The binder covers a largely helical patch of a response regulatory domain from an unclassified Loktanella. Small nonpolar side chains fill much of this surface, with charged residues among them and a loop alongside. The binder is a nanobody of 115 residues, numbered sequentially rather than by an antibody scheme.

Target sequence: MGHAGRNTRALIVEPDADLGRLWARHLEHLDIDVVLTATAPAAVTALEAGGFDVIVINLEQDNGSALAVADVASLRHPRANVVFVTSGRFFSDGSIFAFSGNARMMVQSTTPPDDLAQIVRHYGSGVSPADAVPQSPAKD

Starting nanobody: QVQLQESGGGLVQAGGSLRLSCAVSGITFSEAHLYWYRQAPGKQRELVAIISPAGSPTYADSAKGRFTISRDNTKNTVYLQMDNLKPEDTAVYYCNALSENGLYWGQGTQVTVSS

Structure prediction before any mutation:
Amino acid sequence: MGHAGRNTRALIVEPDADLGRLWARHLEHLDIDVVLTATAPAAVTALEAGGFDVIVINLEQDNGSALAVADVASLRHPRANVVFVTSGRFFSDGSIFAFSGNARMMVQSTTPPDDLAQIVRHYGSGVSPADAVPQSPAKD
Amino acid sequence: QVQLQESGGGLVQAGGSLRLSCAVSGITFSEAHLYWYRQAPGKQRELVAIISPAGSPTYADSAKGRFTISRDNTKNTVYLQMDNLKPEDTAVYYCNALSENGLYWGQGTQVTVSS
Repeated sequence: MGHAGRNTRALIVEPDADLGRLWARHLEHLDIDVVLTATAPAAVTALEAGGFDVIVINLEQDNGSALAVADVASLRHPRANVVFVTSGRFFSDGSIFAFSGNARMMVQSTTPPDDLAQIVRHYGSGVSPADAVPQSPAKD
Repeated sequence: QVQLQESGGGLVQAGGSLRLSCAVSGITFSEAHLYWYRQAPGKQRELVAIISPAGSPTYADSAKGRFTISRDNTKNTVYLQMDNLKPEDTAVYYCNALSENGLYWGQGTQVTVSS
């Protein structure tokens, strides 16, 4: 083989099991090893146990739980990139604003699964965007 | 109703020690991840330490070697022992708990370290 000897390893945090499996299938097609978790506590436990190159977190779970996972990712996996998935709504208390250097990108939940998989492969390869994470105001 | 109540803050001279406590009710404490955050005036909140249900701690670089997080499941209480305190440790310290039902915050306790 002319490539490195191991696959990119991704953690997905998605409460909807069918959506999580859909994303996992598309990532696995790109030779990415996937660990699926449905809850923030399970995701934190997975971060304690394993090495991940990229962490995908759906923001449409309990207020603040995605931030807690991202904070653990920053401490346990400082080189791993975090990609948030959102429906374009931020948590009403503004808790998303507190996360830090591992957060690289927010993508819309309407992003086609193939496009999401390419984004995850990109950030799982160790690429670090130079730009600050955009903060979007709520729209009417 | 979930309640988190911090205590143990106060004024201390640099080099001193404090122990913070956070009593938690309304969740299954033994299954929760417990966090300490802090926020200094004019700064963003930062994570200080985490302790898993199994008792495994993780620390931010600013806390390593000086702070110790621990939990007592018989008292539903998480602790932060802070040693060799520095003026830059001055902040409001918050505990929070991550459970299957969500993330819950205490109201915070002030720690002030004088030079």

At the outset, the binder's His33 (CDR1) and Leu98 and Glu100 (CDR3) cover the target helix bearing Ala40, Pro41 and Val44. Its Tyr35, Tyr37, Leu47, Ile50, Thr58 and Leu103 line the target stretch from Gly64 to Arg76, with Tyr37 hydrogen-bonding to Asp71.

All structures and binding outcomes here are computed, not measured. Each design mutates the current lead, meaning the best binder so far, and is compared with it.

Problem: Is predicted binding better after N101V in CDR3, or not?

Solution: Not better; unchanged. Neither asparagine nor valine keeps a steady contact with the target, so the added hydrophobic surface apparently goes unused. The starting nanobody remains the current lead.

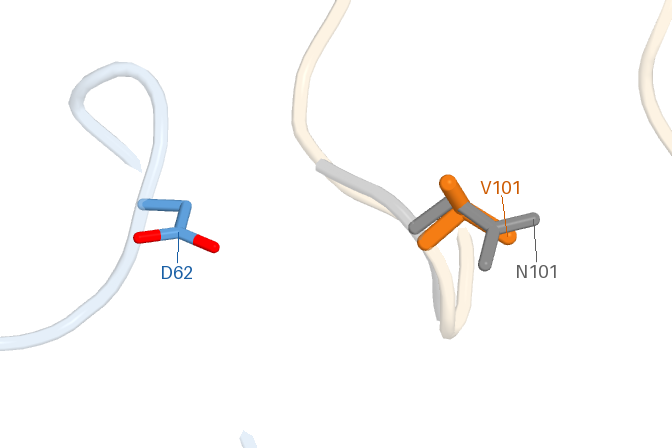
N101V near the target's Asp62, with the old side chain gray, the new one orange and target residues blue. In every panel, a dashed line is a polar contact in that particular model; the text goes by what most predictions agree on, which may be fewer bonds.

Problem: Claim: the S99A variant, altered in CDR3, and the current lead are predicted to bind about equally. True or false?

Solution: True, about equally. Serine and alanine both just graze the target's Pro41, which suggests that the serine hydroxyl contributes little. The mutation is not kept.

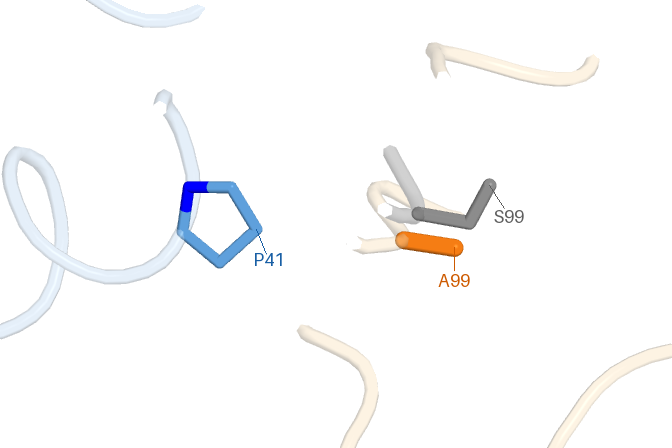
S99A with the target's Pro41.

Problem: Suppose S99V + G102T were present in CDR3. Would the nanobody be expected to bind more poorly?

Solution: No, better. Val99 still only brushes the target's Pro41, but Thr102 rests against its Asn63, whereas glycine merely skimmed Ser65. The binder's residues 101 and 103 gain backbone-to-backbone hydrogen bonds with Asn63, and the backbone of 101 also bonds to Ser65.

Valine and threonine are beta-branched and favor an extended backbone, so they may shape CDR3 to pair with this target loop. Neither is tested alone, so the credit cannot be divided. Both enter the current lead.

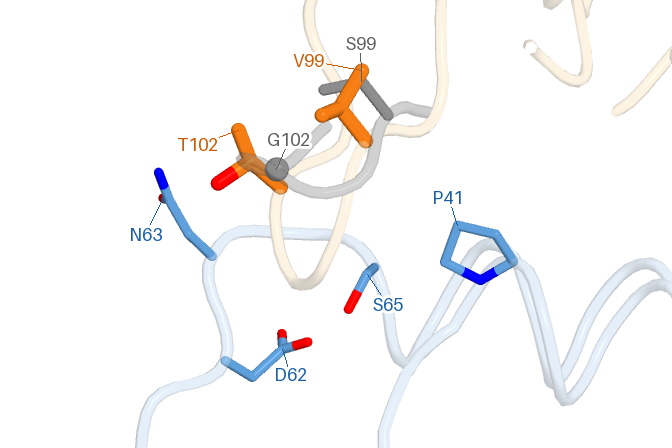
S99V + G102T with the target's Pro41, Asp62, Asn63 and Ser65.

Problem: Does L98N in CDR3 strengthen the nanobody's modelled hold on the target?

Solution: No, it becomes far weaker. Leucine nestles against the target's Ala40, Pro41 and Ser65, while the variant has no reliable pose. A polar amide is probably costly to bury in this mostly nonpolar spot. Leu98 stays.

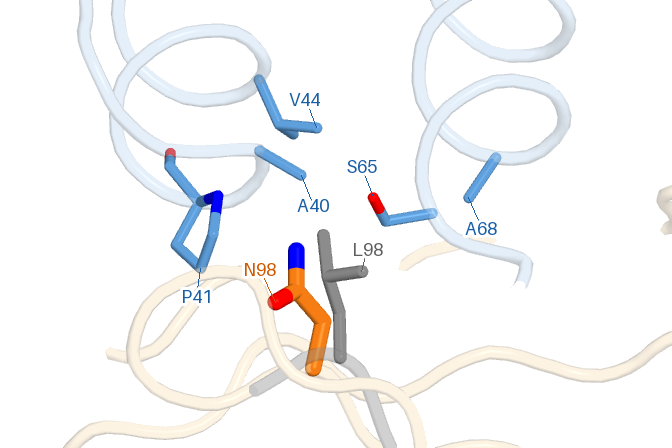
L98N, overlaid on the earlier pose, with the target's Ala40, Pro41, Val44, Ser65 and Ala68.

Problem: Is it correct to say that the L98P variant outperforms the current lead in predicted binding?

Solution: Incorrect; it underperforms by a wide margin, and its placement is uncertain. Proline is nonpolar, but it lacks leucine's reach toward the target's Ala40 and Pro41, and it constrains the backbone. Together with the asparagine result, this suggests that leucine's shape matters as well as its hydrophobicity. Leu98 stays again.

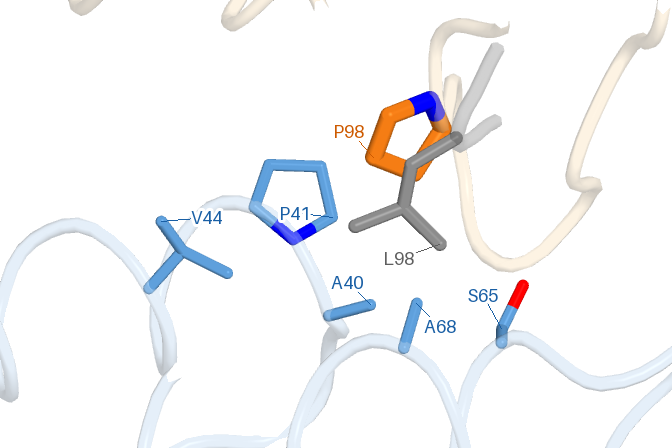
L98P with the target's Ala40, Pro41, Val44, Ser65 and Ala68.

Problem: Is computed binding better after Y35E + N101Q, in CDR1 and CDR3, or not?

Solution: Not. It is much worse, with no dependable binding arrangement. In the current lead, Tyr35 lies on the target's Ala68 and Val72, and Asn101 bonds through its backbone to Asn63 and Ser65. A charged glutamate facing nonpolar residues is a plausible culprit, but glutamine's part cannot be separated out. Neither is kept.

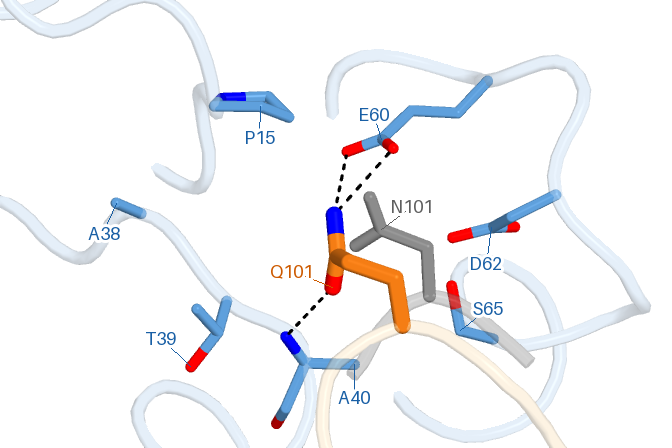
The N101Q mutation of this pair, with target residues including Pro15, Thr39, Asp62 and Ser65.

Problem: Claim: the N101Y variant and the current lead have about equal predicted binding. True or false?

Solution: False; the variant is predicted to bind better. Asparagine held the target's Asn63 and Ser65 only through its backbone. Tyrosine preserves those bonds, adds backbone pairing with Ser65, lies against the target's Pro15, Thr39 and Gln61, and hydrogen-bonds to the backbone of Ala38. A long ring with a polar tip seems well suited to this partly polar niche.

Elsewhere, the binder's Glu100 pairs with the target's Ala40 backbone, its Ile50 contacts Val72, and its Gln44 trades packing on the target's Ala98 for a hydrogen bond to that residue's backbone. Tyr101 joins the current lead.

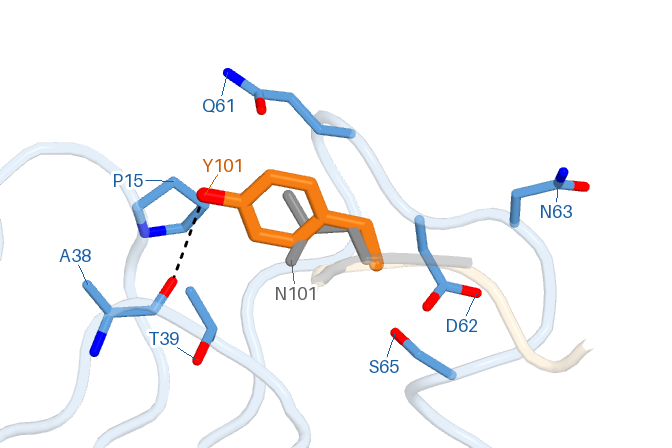
N101Y with target residues including Pro15, Ala38, Thr39, Gln61, Asn63 and Ser65.

Problem: Suppose P57N were present in CDR2. Would the modelled binder become a poorer one?

Solution: No, about as good as before. Either residue has only glancing contact with the target's Arg76. Meanwhile the binder's His33 exchanges a hydrogen bond to Glu48 for one to Thr45 and settles against Pro41, with no evident net benefit. Pro57 is retained.

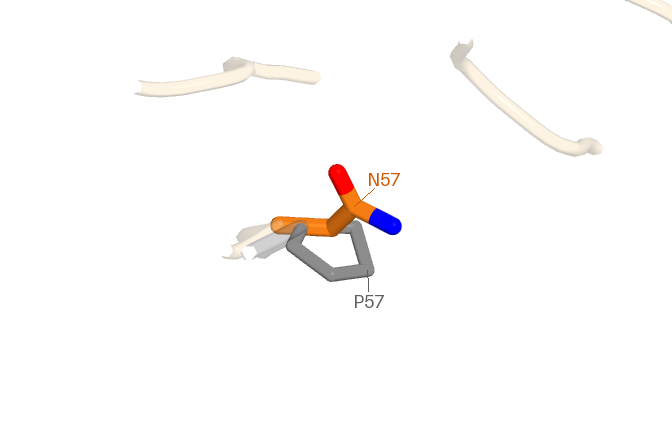
P57N, with no target residue close enough to be drawn.

Problem: Does T102K in CDR3 strengthen predicted binding?

Solution: No, it weakens it greatly. Threonine sits against the target's Asn63, but the lysine variant cannot be placed with confidence. A long, charged, unbranched side chain may fit poorly where the two loops pair. Thr102 stays.

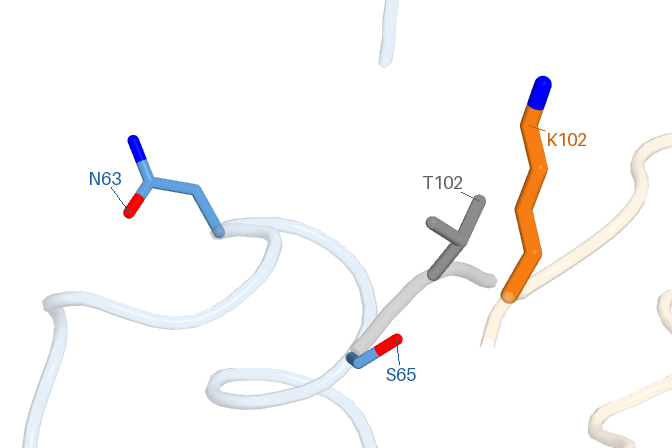
T102K with the target's Asn63 and Ser65.

Problem: Is it correct to say that Y35W + L103R, in CDR1 and CDR3, outperforms the current lead in computed binding?

Solution: Incorrect; it falls far short and yields no trustworthy pose. Tyr35 covers the target's Ala68 and Val72, while Leu103 covers Gly64 and Ala68 and pairs its backbone with Asn63. Tryptophan might crowd this surface, and arginine might bury a charge against it. Either or both could be responsible, and both are dropped.

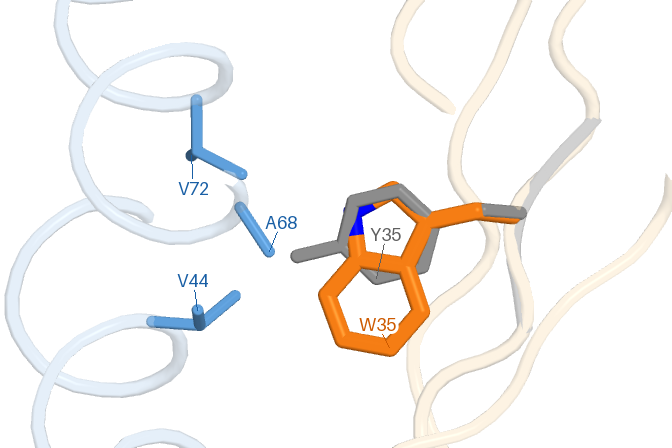
The Y35W mutation of this pair, overlaid on the earlier pose, with the target's Val44, Ala68 and Val72.

Problem: Is predicted binding better after T102V + L103F in CDR3, or not?

Solution: Not. It is far worse, and the pose is unresolved. Both original residues engage the target's Asn63, and Leu103 also fits against Gly64 and Ala68. Valine keeps threonine's shape but loses its hydroxyl, while phenylalanine adds a rigid ring. These look like modest changes, so the fit may be tight, but neither can be blamed individually. The current lead stands.

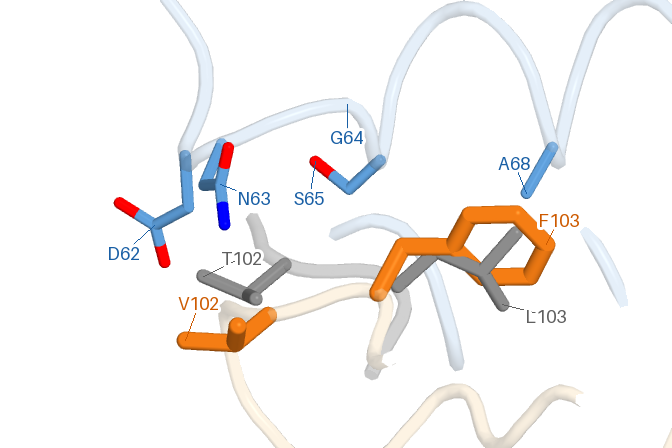
T102V + L103F with the target's Asp62, Asn63, Gly64, Ser65 and Ala68.

Problem: Claim: the S56G variant, altered in CDR2, and the current lead are expected to bind about equally. True or false?

Solution: True. Serine scarcely reaches the target's Arg76, and glycine makes no lasting contact. There seems to be little to lose at this edge of the interface. Ser56 is retained.

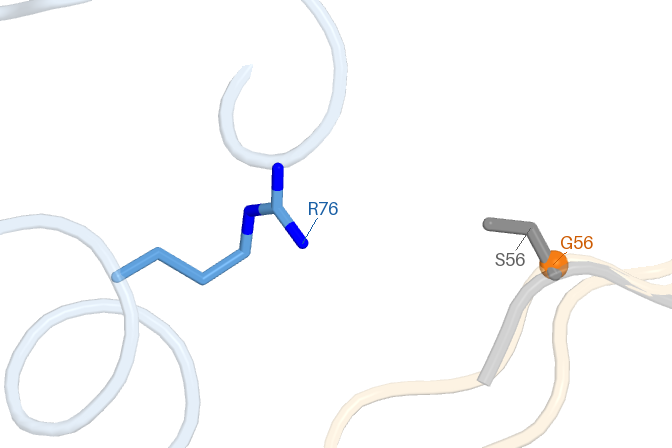
S56G with the target's Arg76.

Problem: Suppose L98I + Y101L were present in CDR3. Would the nanobody be predicted to bind more poorly?

Solution: Yes, much more poorly, with no convincing pose. Isoleucine shifts the branch point of the side chain that fits against the target's Ala40, Pro41 and Ser65. Leucine at 101 removes the ring that meets the target's Pro15, Thr39 and Gln61, along with the hydroxyl that reaches Ala38. Both losses are plausible causes, and neither mutation is carried forward.

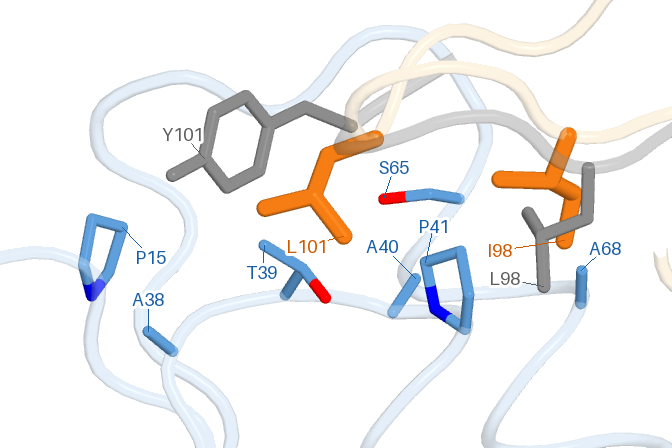
L98I + Y101L, overlaid on the earlier pose, with target residues including Pro15, Thr39, Ala40 and Pro41.

Problem: Does H33I in CDR1 strengthen the computed hold on the target?

Solution: No, it becomes far weaker, leaving the binding mode unclear. Histidine leans on the target's Val44 and hydrogen-bonds to Glu48. The P57N design tolerated losing that bond while gaining another, so what matters may be a flat, polar ring able to serve different partners. Isoleucine is neither flat nor polar. His33 stays.

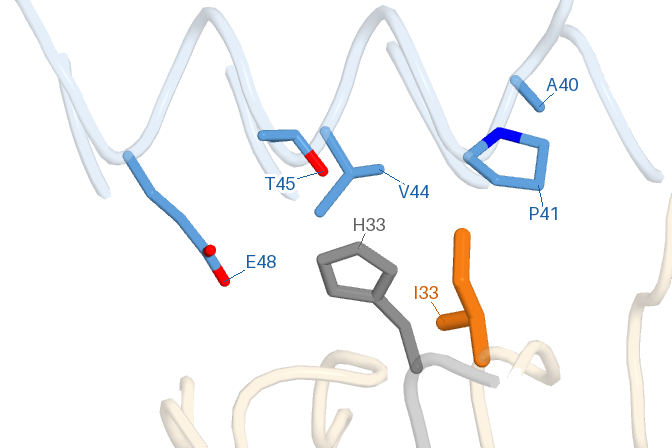
H33I with the target's Ala40, Pro41, Val44, Thr45 and Glu48.

Problem: Is it correct to say that the T102S variant outperforms the current lead in modelled binding?

Solution: Incorrect; it underperforms. Serine makes a hydrogen bond to the target's Asn63 in place of threonine's packing, yet this does not appear to compensate. Threonine's methyl group may help by filling space or steadying the backbone. That would fit the lysine result too, since neither replacement is beta-branched. Thr102 stays.

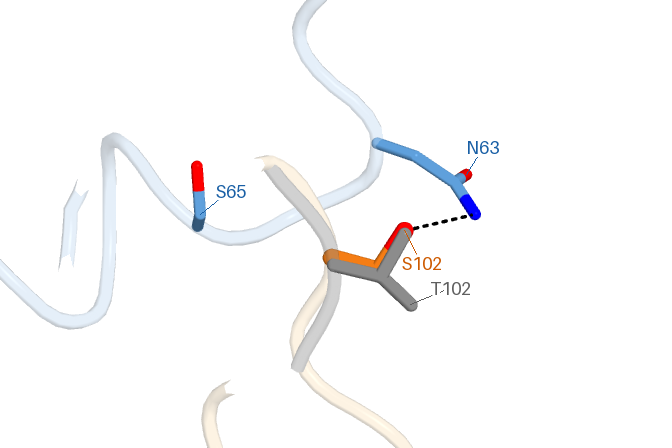
T102S with the target's Asn63 and Ser65.

Problem: Is predicted binding better after T58V in CDR2, or not?

Solution: Not. It is much worse, and no credible pose emerges. Threonine touches the target's Leu75 and Arg76 and hydrogen-bonds to the arginine. Valine has almost the same shape, which points to the missing hydroxyl as the likely cause. Thr58 stays.

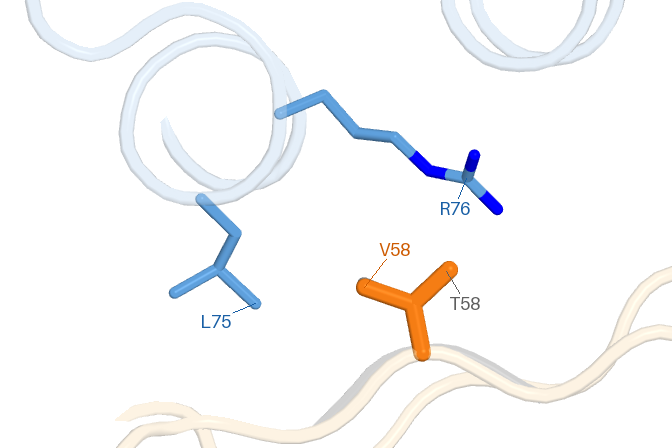
T58V, overlaid on the earlier pose, with the target's Leu75 and Arg76.

Problem: Claim: the Y35I variant, altered in CDR1, and the current lead are predicted to bind about equally. True or false?

Solution: False; the variant comes out better. Tyrosine lay on the target's Ala68 and Val72, whereas isoleucine only grazes Ala68. The binder's His33 gains contact with Pro41 but loses its bond to Glu48, its Leu47 leaves Leu75, and its Tyr101 leaves Gln61.

These contacts do not explain the gain. A smaller nonpolar residue may let the surfaces settle together more comfortably, which is compatible with the poor glutamate and tryptophan designs, although each of those carried another mutation. Ile35 is kept.

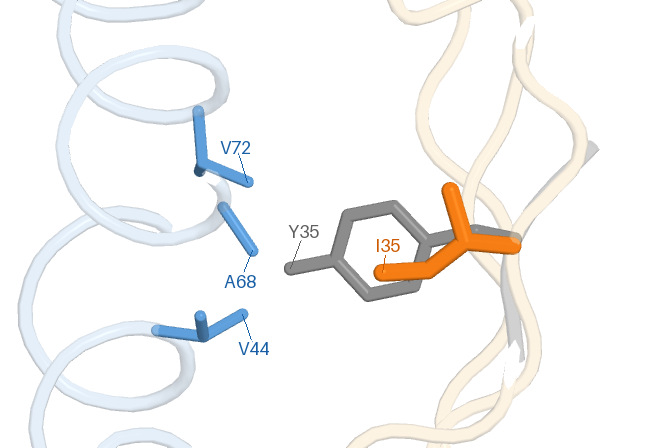
Y35I with the target's Val44, Ala68 and Val72.

The best design overall carries Y35I + S99V + N101Y + G102T. It is predicted to bind far better than the starting nanobody, with a confidently modelled interface.

Final nanobody: QVQLQESGGGLVQAGGSLRLSCAVSGITFSEAHLIWYRQAPGKQRELVAIISPAGSPTYADSAKGRFTISRDNTKNTVYLQMDNLKPEDTAVYYCNALVEYTLYWGQGTQVTVSS

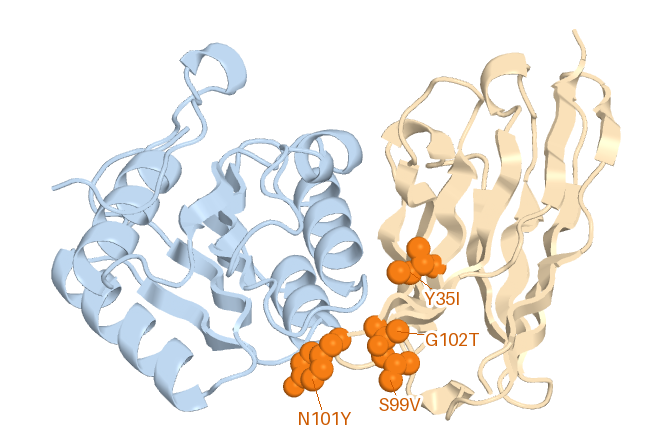
The whole final complex, with the target pale blue, the binder pale orange and side chains that differ from the start as orange spheres.

For this target, the predictions favor a CDR3 that pairs its backbone with the target's Asn63, Ser65 and Ala40. The preferred side chains are leucine at binder position 98 against Ala40 and Pro41, tyrosine at 101 reaching Pro15 and Thr39, and threonine at 102 beside Asn63. Leucine at 103 covers Gly64 and Ala68, though its replacements were tested only in pairs.

Outside CDR3, they favor the polar ring of the binder's His33 by the target's Val44, the hydroxyl-bearing Thr58 by Arg76, and a compact nonpolar residue at position 35. The binder's Tyr37 and Leu47 meet the target's Asp71, its Ile50 meets Val72 and its Gln44 meets Ala98, but none of these was mutated. The changes tried at binder positions 56 and 57, and alanine at 99, make little predicted difference.

The predictions argue against asparagine or proline at binder position 98, lysine or serine at 102, and purely hydrophobic replacements for His33 or Thr58. More tentatively, they discourage charge or extra bulk at 35 and 103, where the binder faces the small nonpolar residues around the target's Ala68.